The starting design is a nanobody (VHH) with no reliably predicted position on its target, the bacterial FAD assembly factor SdhE. All structures and outcomes here come from a predictive model rather than measurement, and real binding may differ.

The target sequence is: MNTQINKTKWKCRRGLRELDLLFRKFSGDHLETLSKEDFDMFNSILDLEDQPLYDFIFKGTSLGNQTQEDFILQHIKKFLKQ

The starting nanobody is: QVQLQESGGGLVQAGGSLRLSCAASGTSTNIFLTGWYRQAPGKERELVAGIFGAIITLYADSVKSRFTISRDNAKNTVYLQMNSLKPEDTAVYYCAAIPAVDLDNTYWGQGTQVTVSS

Here is the predicted structure of the unmutated complex.
């Protein structure tokens, strides 16, 4: 489990600064608390390329996967509730 | 760095509408997150609405369906459309932004007074 978490943290490092900052803030203290299903979903999102992710989050272009989109939106909204 | 200017506050009767504006200025910076907060006399500041990117919005339960947050990228301005206003909405409204280059710092506007008379 620690090896998988460390691998996931490494995947949060992105070439686009806005994504790097977003995933770093998201993955800080919370990564270890995710359920298995949410951890697997987060990892699938991290396997996407930077430009499609940026285009979805900042420009509204669809990723082509509603489940990934809903996951992203739900978790960013939790971030706003602070 | 980032400077925020609120406008659009004022006095309105219950049931009325106001539109608040938050114009961001400064050197070329991308804004990571923008929120509207309000503080009524004797109460803590509370989040009213937030917007992230193009499509991610959040509202406090007390204003849901009555308030709409939106963004005009060409003007670097975030709006709060407030409809069906109630006396309970009376507060100083603050715009806040977290720039992408500095996620640990929140920049605040000066505030604009909204007063809803019964």

Residues are numbered sequentially along each chain, not by an antibody scheme, and belong to the nanobody unless labelled as the target's. Each step is compared with the baseline, the best design so far.

The first step makes A100E and L103D in CDR3, the third antigen-binding loop, and the calculation disfavors the pair. Both substitutions replace a nonpolar side chain with an acid, which is costly to bury without a partner. Neither design has a dependable pose, so no contact explains the result.

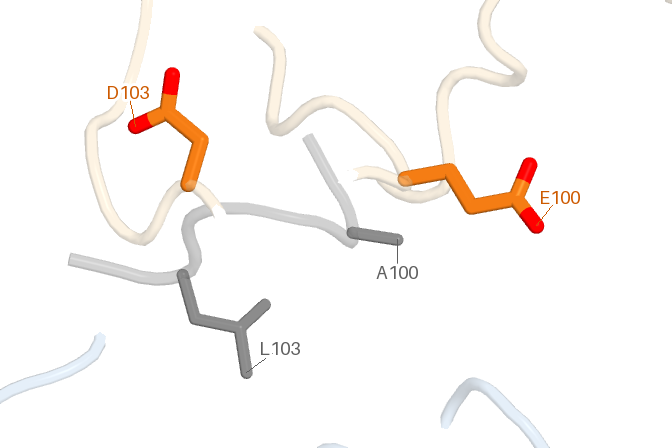
A100E and L103D, with the old binder laid onto the new pose and no target residue near enough to draw; close-ups show old side chains in gray, new ones in orange and target residues in blue. Only one of the repeated predictions is pictured each time, with dashes for its possible hydrogen bonds; the description keeps to bonds found in a majority of the models.

Pairing A100E with T57D in CDR2 is also disfavored. Negative charge now goes onto two different loops, and the nanobody still finds no settled position.

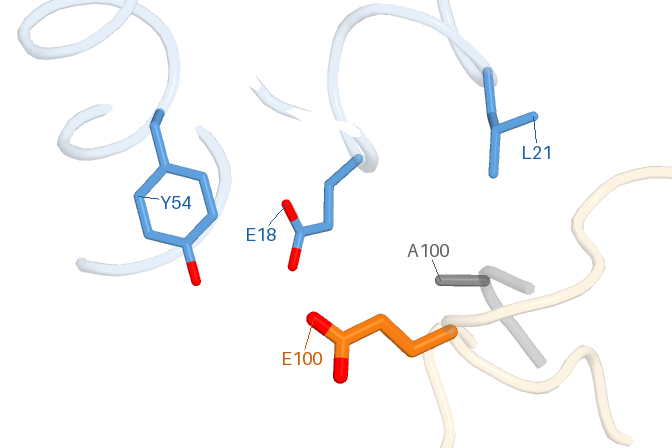
A100E with target E18, L21 and Y54.

Next come F52R and I55D in CDR2, which the calculation disfavors. An aromatic ring and a branched hydrocarbon give way to charged groups. This may remove useful hydrophobic surface, but the placement remains too uncertain to tell.

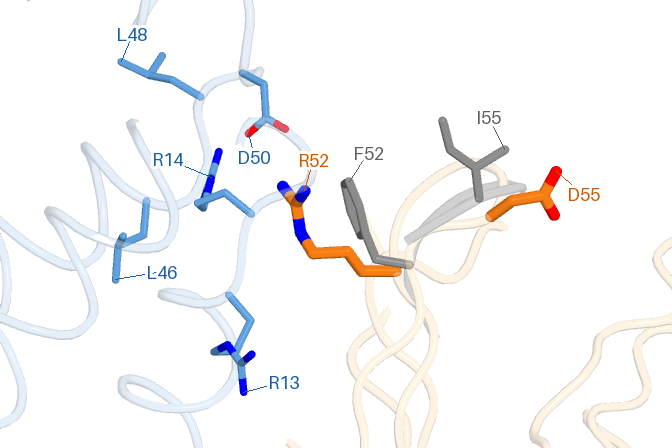
F52R and I55D with target R13, R14, L46, L48 and D50, the old binder laid onto the new pose.

A54T with T57E is disfavored as well. CDR2 gains a small hydroxyl-bearing side chain at 54 and an acid at 57, but no trustworthy interface emerges in which to interpret them.

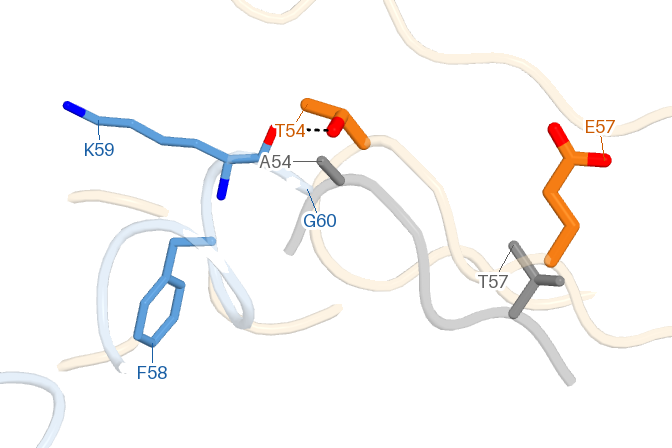
A54T and T57E with target F58, K59 and G60.

The calculation also disfavors F52R combined with I56L. One substitution trades a ring for a positive charge, while the other only moves a branch in a hydrophobic side chain. The pose stays unresolved, and the starting design remains the baseline.

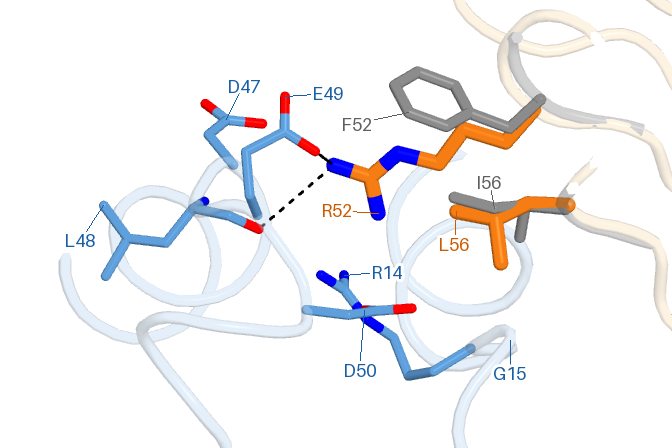
F52R and I56L with target R14, G15 and D47 to D50, the old binder laid onto the new pose.

A100I and V101D, in CDR3, are favored by the calculation. The nanobody now takes a definite position, with I100 resting against target L21 and D101 just grazing target R17 and L21. Isoleucine offers more hydrophobic surface than alanine and plausibly suits a leucine neighbor, although its effect cannot be separated from that of D101. Both substitutions enter the baseline.

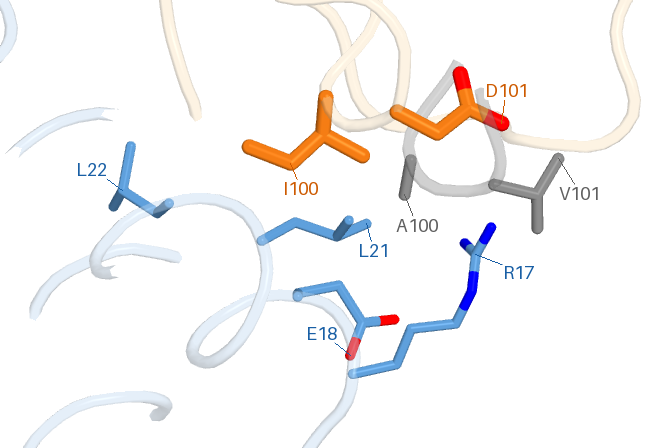
A100I and V101D with target R17, E18, L21 and L22.

F52L and I55R follow in CDR2, and the calculation strongly favors them. Where F52 lies against target I76, L52 meets target I57 too. Where I55 contacts target G60, R55 also reaches target K59. Leucine may fit better between the isoleucines, and arginine's long stem can lie along another residue while its charged tip stays in water. The two are carried forward together.

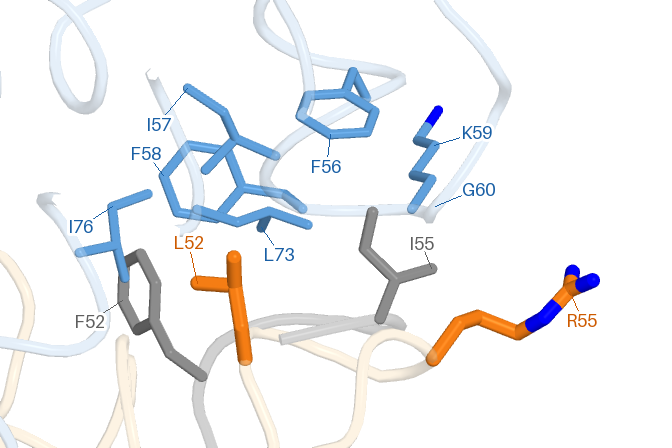
F52L and I55R with target F56 to G60, L73 and I76.

Against this new baseline, L58I with I98L is disfavored. L58 lies against target K77 and L80, whereas I58 keeps only the lysine. Position 98 still meets target F79, but L103 loses that ring, while I100 picks up target L21. Leucine and isoleucine are equal in size, so the result suggests that the position of the branch matters.

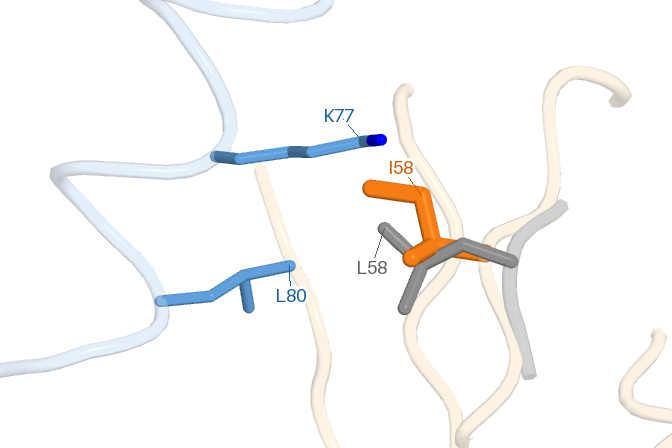
L58I with target K77 and L80.

When L58I is combined with P99N, the variant is strongly disfavored and no longer has a dependable pose. P99 has no lasting contact with the target, but proline restricts the backbone and may hold CDR3 in a useful shape. That remains an inference, since position 58 changes too.

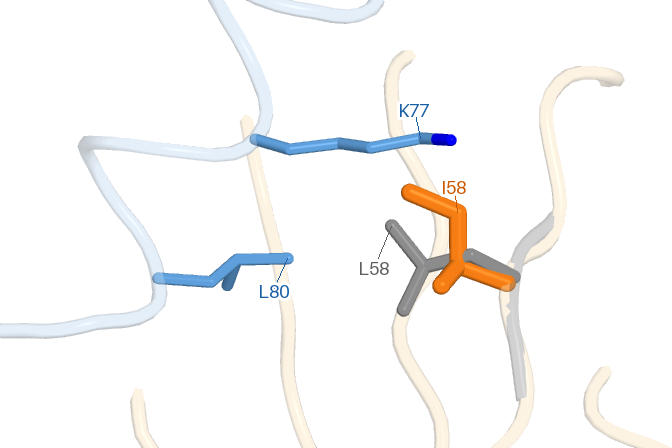
L58I with target K77 and L80, the variant laid onto the earlier design's pose.

L52F and L58Y put aromatic rings into CDR2, a change the calculation disfavors. F52 keeps target I57 and I76 and adds target L73. However, Y58 holds target K77 without target L80, and R55 loses target K59. A larger side chain can gain a neighbor while the design as a whole fares worse.

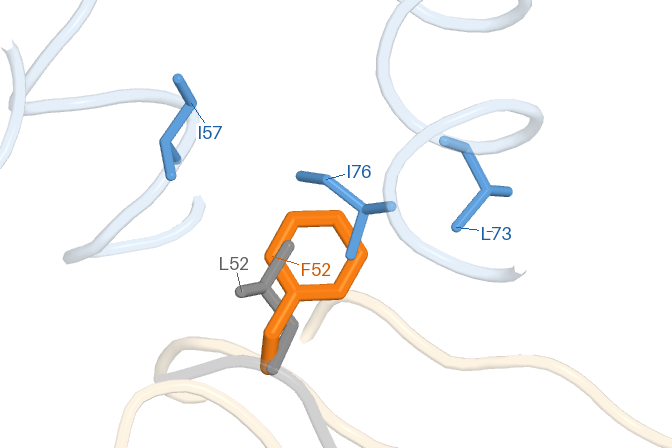
L52F with target I57, L73 and I76.

The calculation strongly disfavors G53Y with I56L. Y53 presses against target F58, which glycine only brushes, but L56 keeps just target L73 and gives up the contacts of I56 with target F56 and G60. In CDR3, D104 gains target K25 while L103 loses target F79. The new ring apparently does not make up for the packing lost elsewhere.

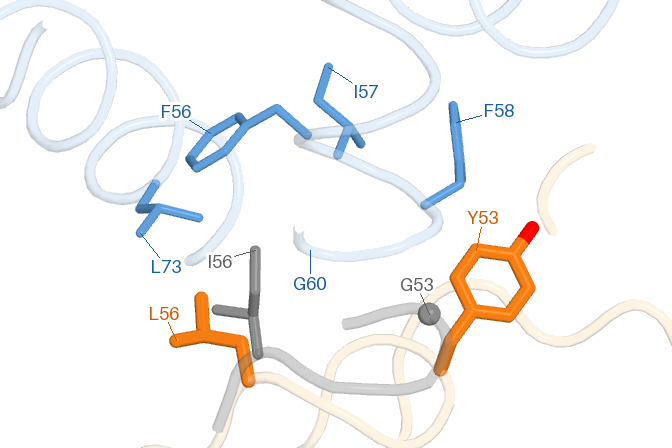
G53Y and I56L with target F56, I57, F58, G60 and L73.

T34M in CDR1, together with R55V, is disfavored. T34 skims target L80, whereas M34 has no consistent partner. The short V55 hardly reaches target K59 and G60, against which arginine rests, and I100 loses target F58. Reduced reach at 55 is a plausible cause.

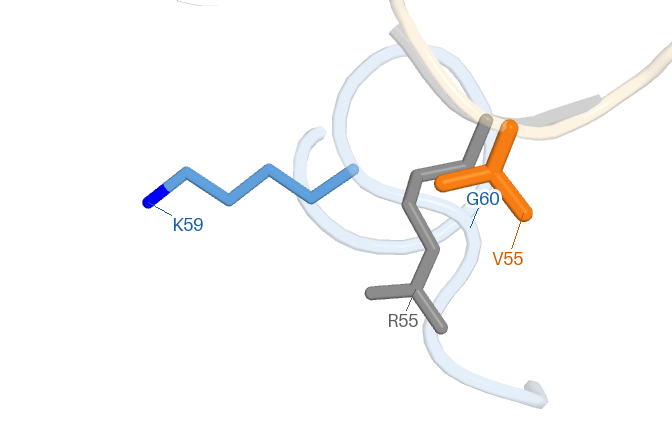
R55V with target K59 and G60.

F32M and L58K are strongly disfavored by the calculation. F32 sits among target L22, F58, I76 and F79, a hydrophobic cluster that M32 fails to engage. K58 keeps target L80 but loses target K77, whose charge it shares.

The nanobody also shifts. I31 gains target E18 and F58, and R55 hydrogen-bonds to the backbone of target G60. In exchange, L33 loses target I76, L52 loses target I57, and Y37 loses its hydrogen bond to the backbone of target L80. This pattern fits an anchoring role for the F32 ring, though the step does not isolate it.

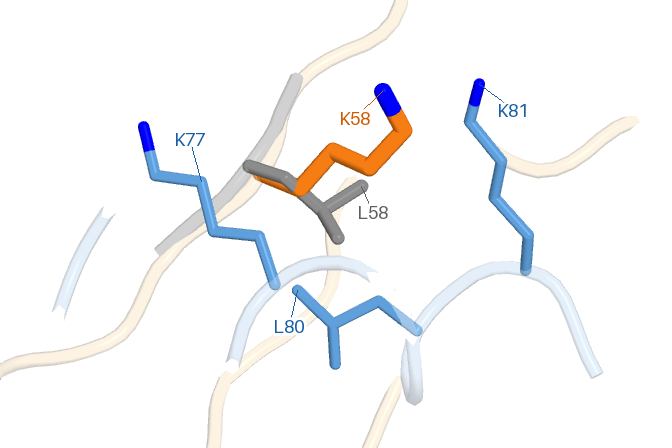
L58K with target K77, L80 and K81, the old binder laid onto the new pose.

T34M returns alongside A54E, and this combination is favored. A54 only brushes target F58, while E54 forms a backbone-to-backbone hydrogen bond with it, and I100 gains target L21. M34 again has no stable contact. The new bond does not use the glutamate side chain, so any benefit from the acid may come through loop shape or the positive charge of nearby target K59. Both substitutions join the baseline.

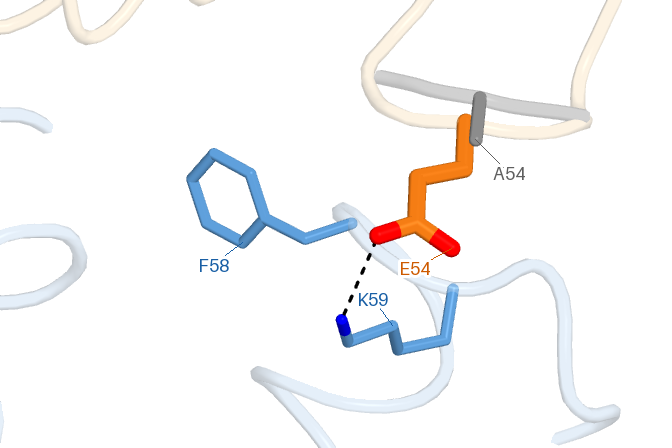
A54E with target F58 and K59.

The calculation strongly disfavors F32V with G53D, and the nanobody's position becomes uncertain. Valine is probably too small to replace the ring among target L22, F58, I76 and F79. Aspartate adds bulk and charge where glycine lightly touches the hydrophobic target I57 and F58. Either substitution could unsettle the interface.

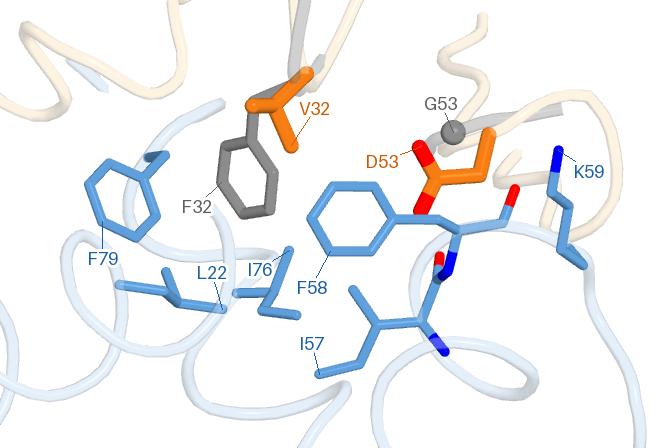
F32V and G53D with target L22, I57, F58, K59, I76 and F79, the variant laid onto the earlier design's pose.

S28T and T29S, in CDR1, are neither favored nor disfavored. They move a methyl group between neighboring polar residues, neither of which engages the target steadily before or after. The baseline is kept.

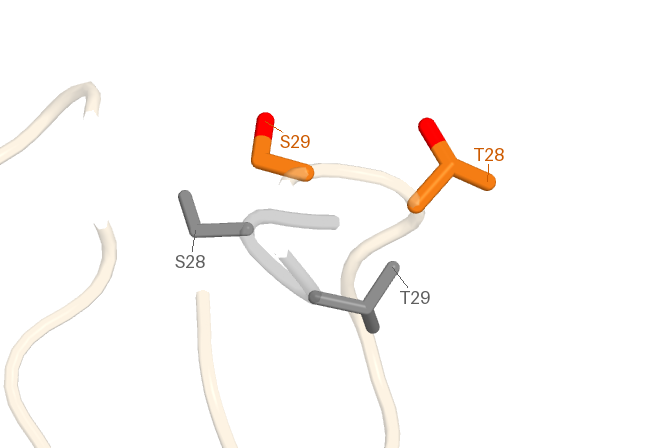
S28T and T29S, with no target residue near enough to draw.

R55S with L58V shortens two CDR2 side chains and is strongly disfavored. S55 hydrogen-bonds to the backbone of target K59 in place of arginine's packing against that residue, and V58 keeps target K77 but loses target L80. A hydrogen bond largely replaces one with water, so it may be poor compensation for lost packing.

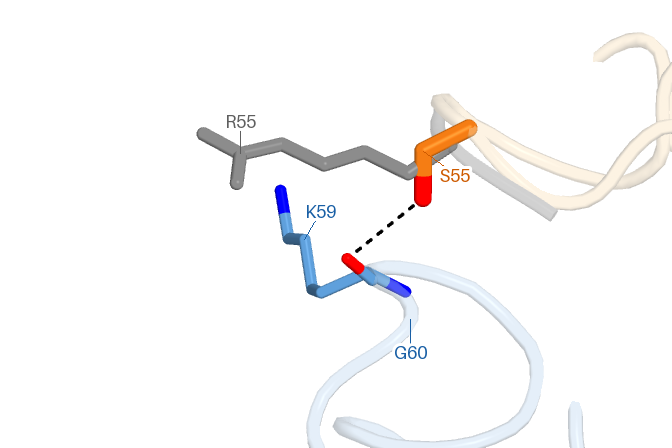
R55S with target K59 and G60.

E54K and T106S are disfavored by the calculation. K54 preserves the backbone hydrogen bond with target F58, but neighboring R55 loses target K59. Position 106 merely trades a glancing contact with target F79 for one with target Q82. The charge reversal may crowd positive groups around R55 and target K59, though its effect is not tested alone.

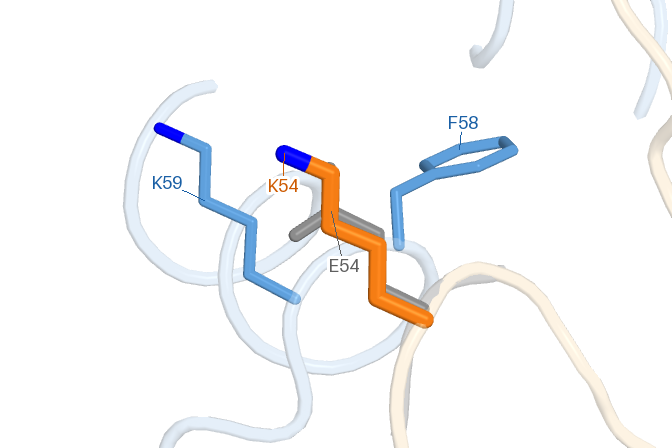
E54K with target F58 and K59.

Combining N30L with G53Y is disfavored too. N30 grazes target E18, and G53 grazes target I57 and F58. Both replacements settle against target F58, and L103 gains a backbone hydrogen bond to target Q82, but the bond between E54 and target F58 disappears. The added bulk may push the CDR2 backbone out of position.

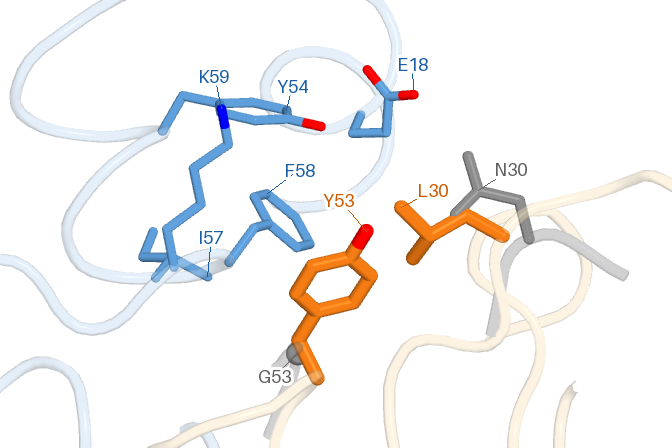
N30L and G53Y with target E18, Y54, I57, F58 and K59.

The best design overall carries T34M, F52L, A54E, I55R, A100I and V101D. The calculation strongly favors it over the start and predicts its interface with confidence.

Its sequence is: QVQLQESGGGLVQAGGSLRLSCAASGTSTNIFLMGWYRQAPGKERELVAGILGERITLYADSVKSRFTISRDNAKNTVYLQMNSLKPEDTAVYYCAAIPIDDLDNTYWGQGTQVTVSS

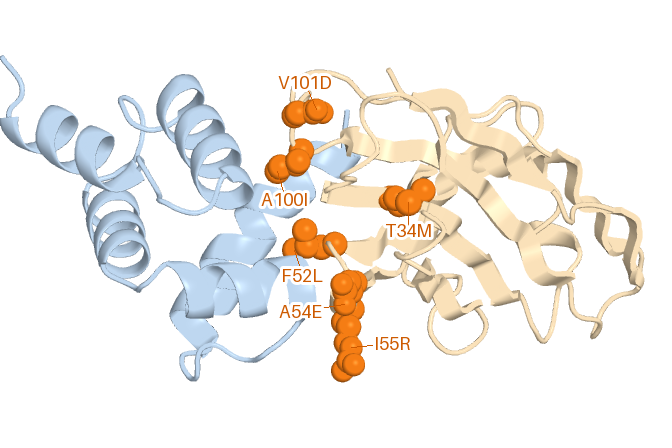
The whole final complex, with the target in pale blue, the nanobody in pale orange and the side chains that differ from the start as orange spheres.

Against SdhE, the predictions favor a binder that covers a largely helical, hydrophobic surface with closely fitting side chains. An aromatic F32 sits among target L22, F58, I76 and F79, while L33, L47 and I98 extend the cover over target I76, F79 and L80. CDR2 does best with aliphatic residues of particular shapes: leucine at 52 against target I57 and I76, isoleucine at 56 against target F56, G60 and L73, and leucine at 58 spanning target K77 and L80. In CDR3, hydrophobic I100 meets target E18, L21 and F58, and L103 meets target L22, K25 and F79.

Around this core, the favored design has a long arginine at 55 against target K59 and a glutamate at 54 whose backbone bonds to target F58. Framework Y37 hydrogen-bonds to the backbone of target L80. D104 forms a salt bridge with target K25, although it also lies near the like charge of target D29.

Because substitutions come in pairs, the preferences at single positions are inferences. With that limit, the predictions favor keeping the ring at 32, glycine at 53, isoleucine at 56, leucine at 58 and proline at 99. They weigh against short side chains at 55, a positive charge at 54, and extra bulk near target F58 that gains a contact at the expense of existing ones.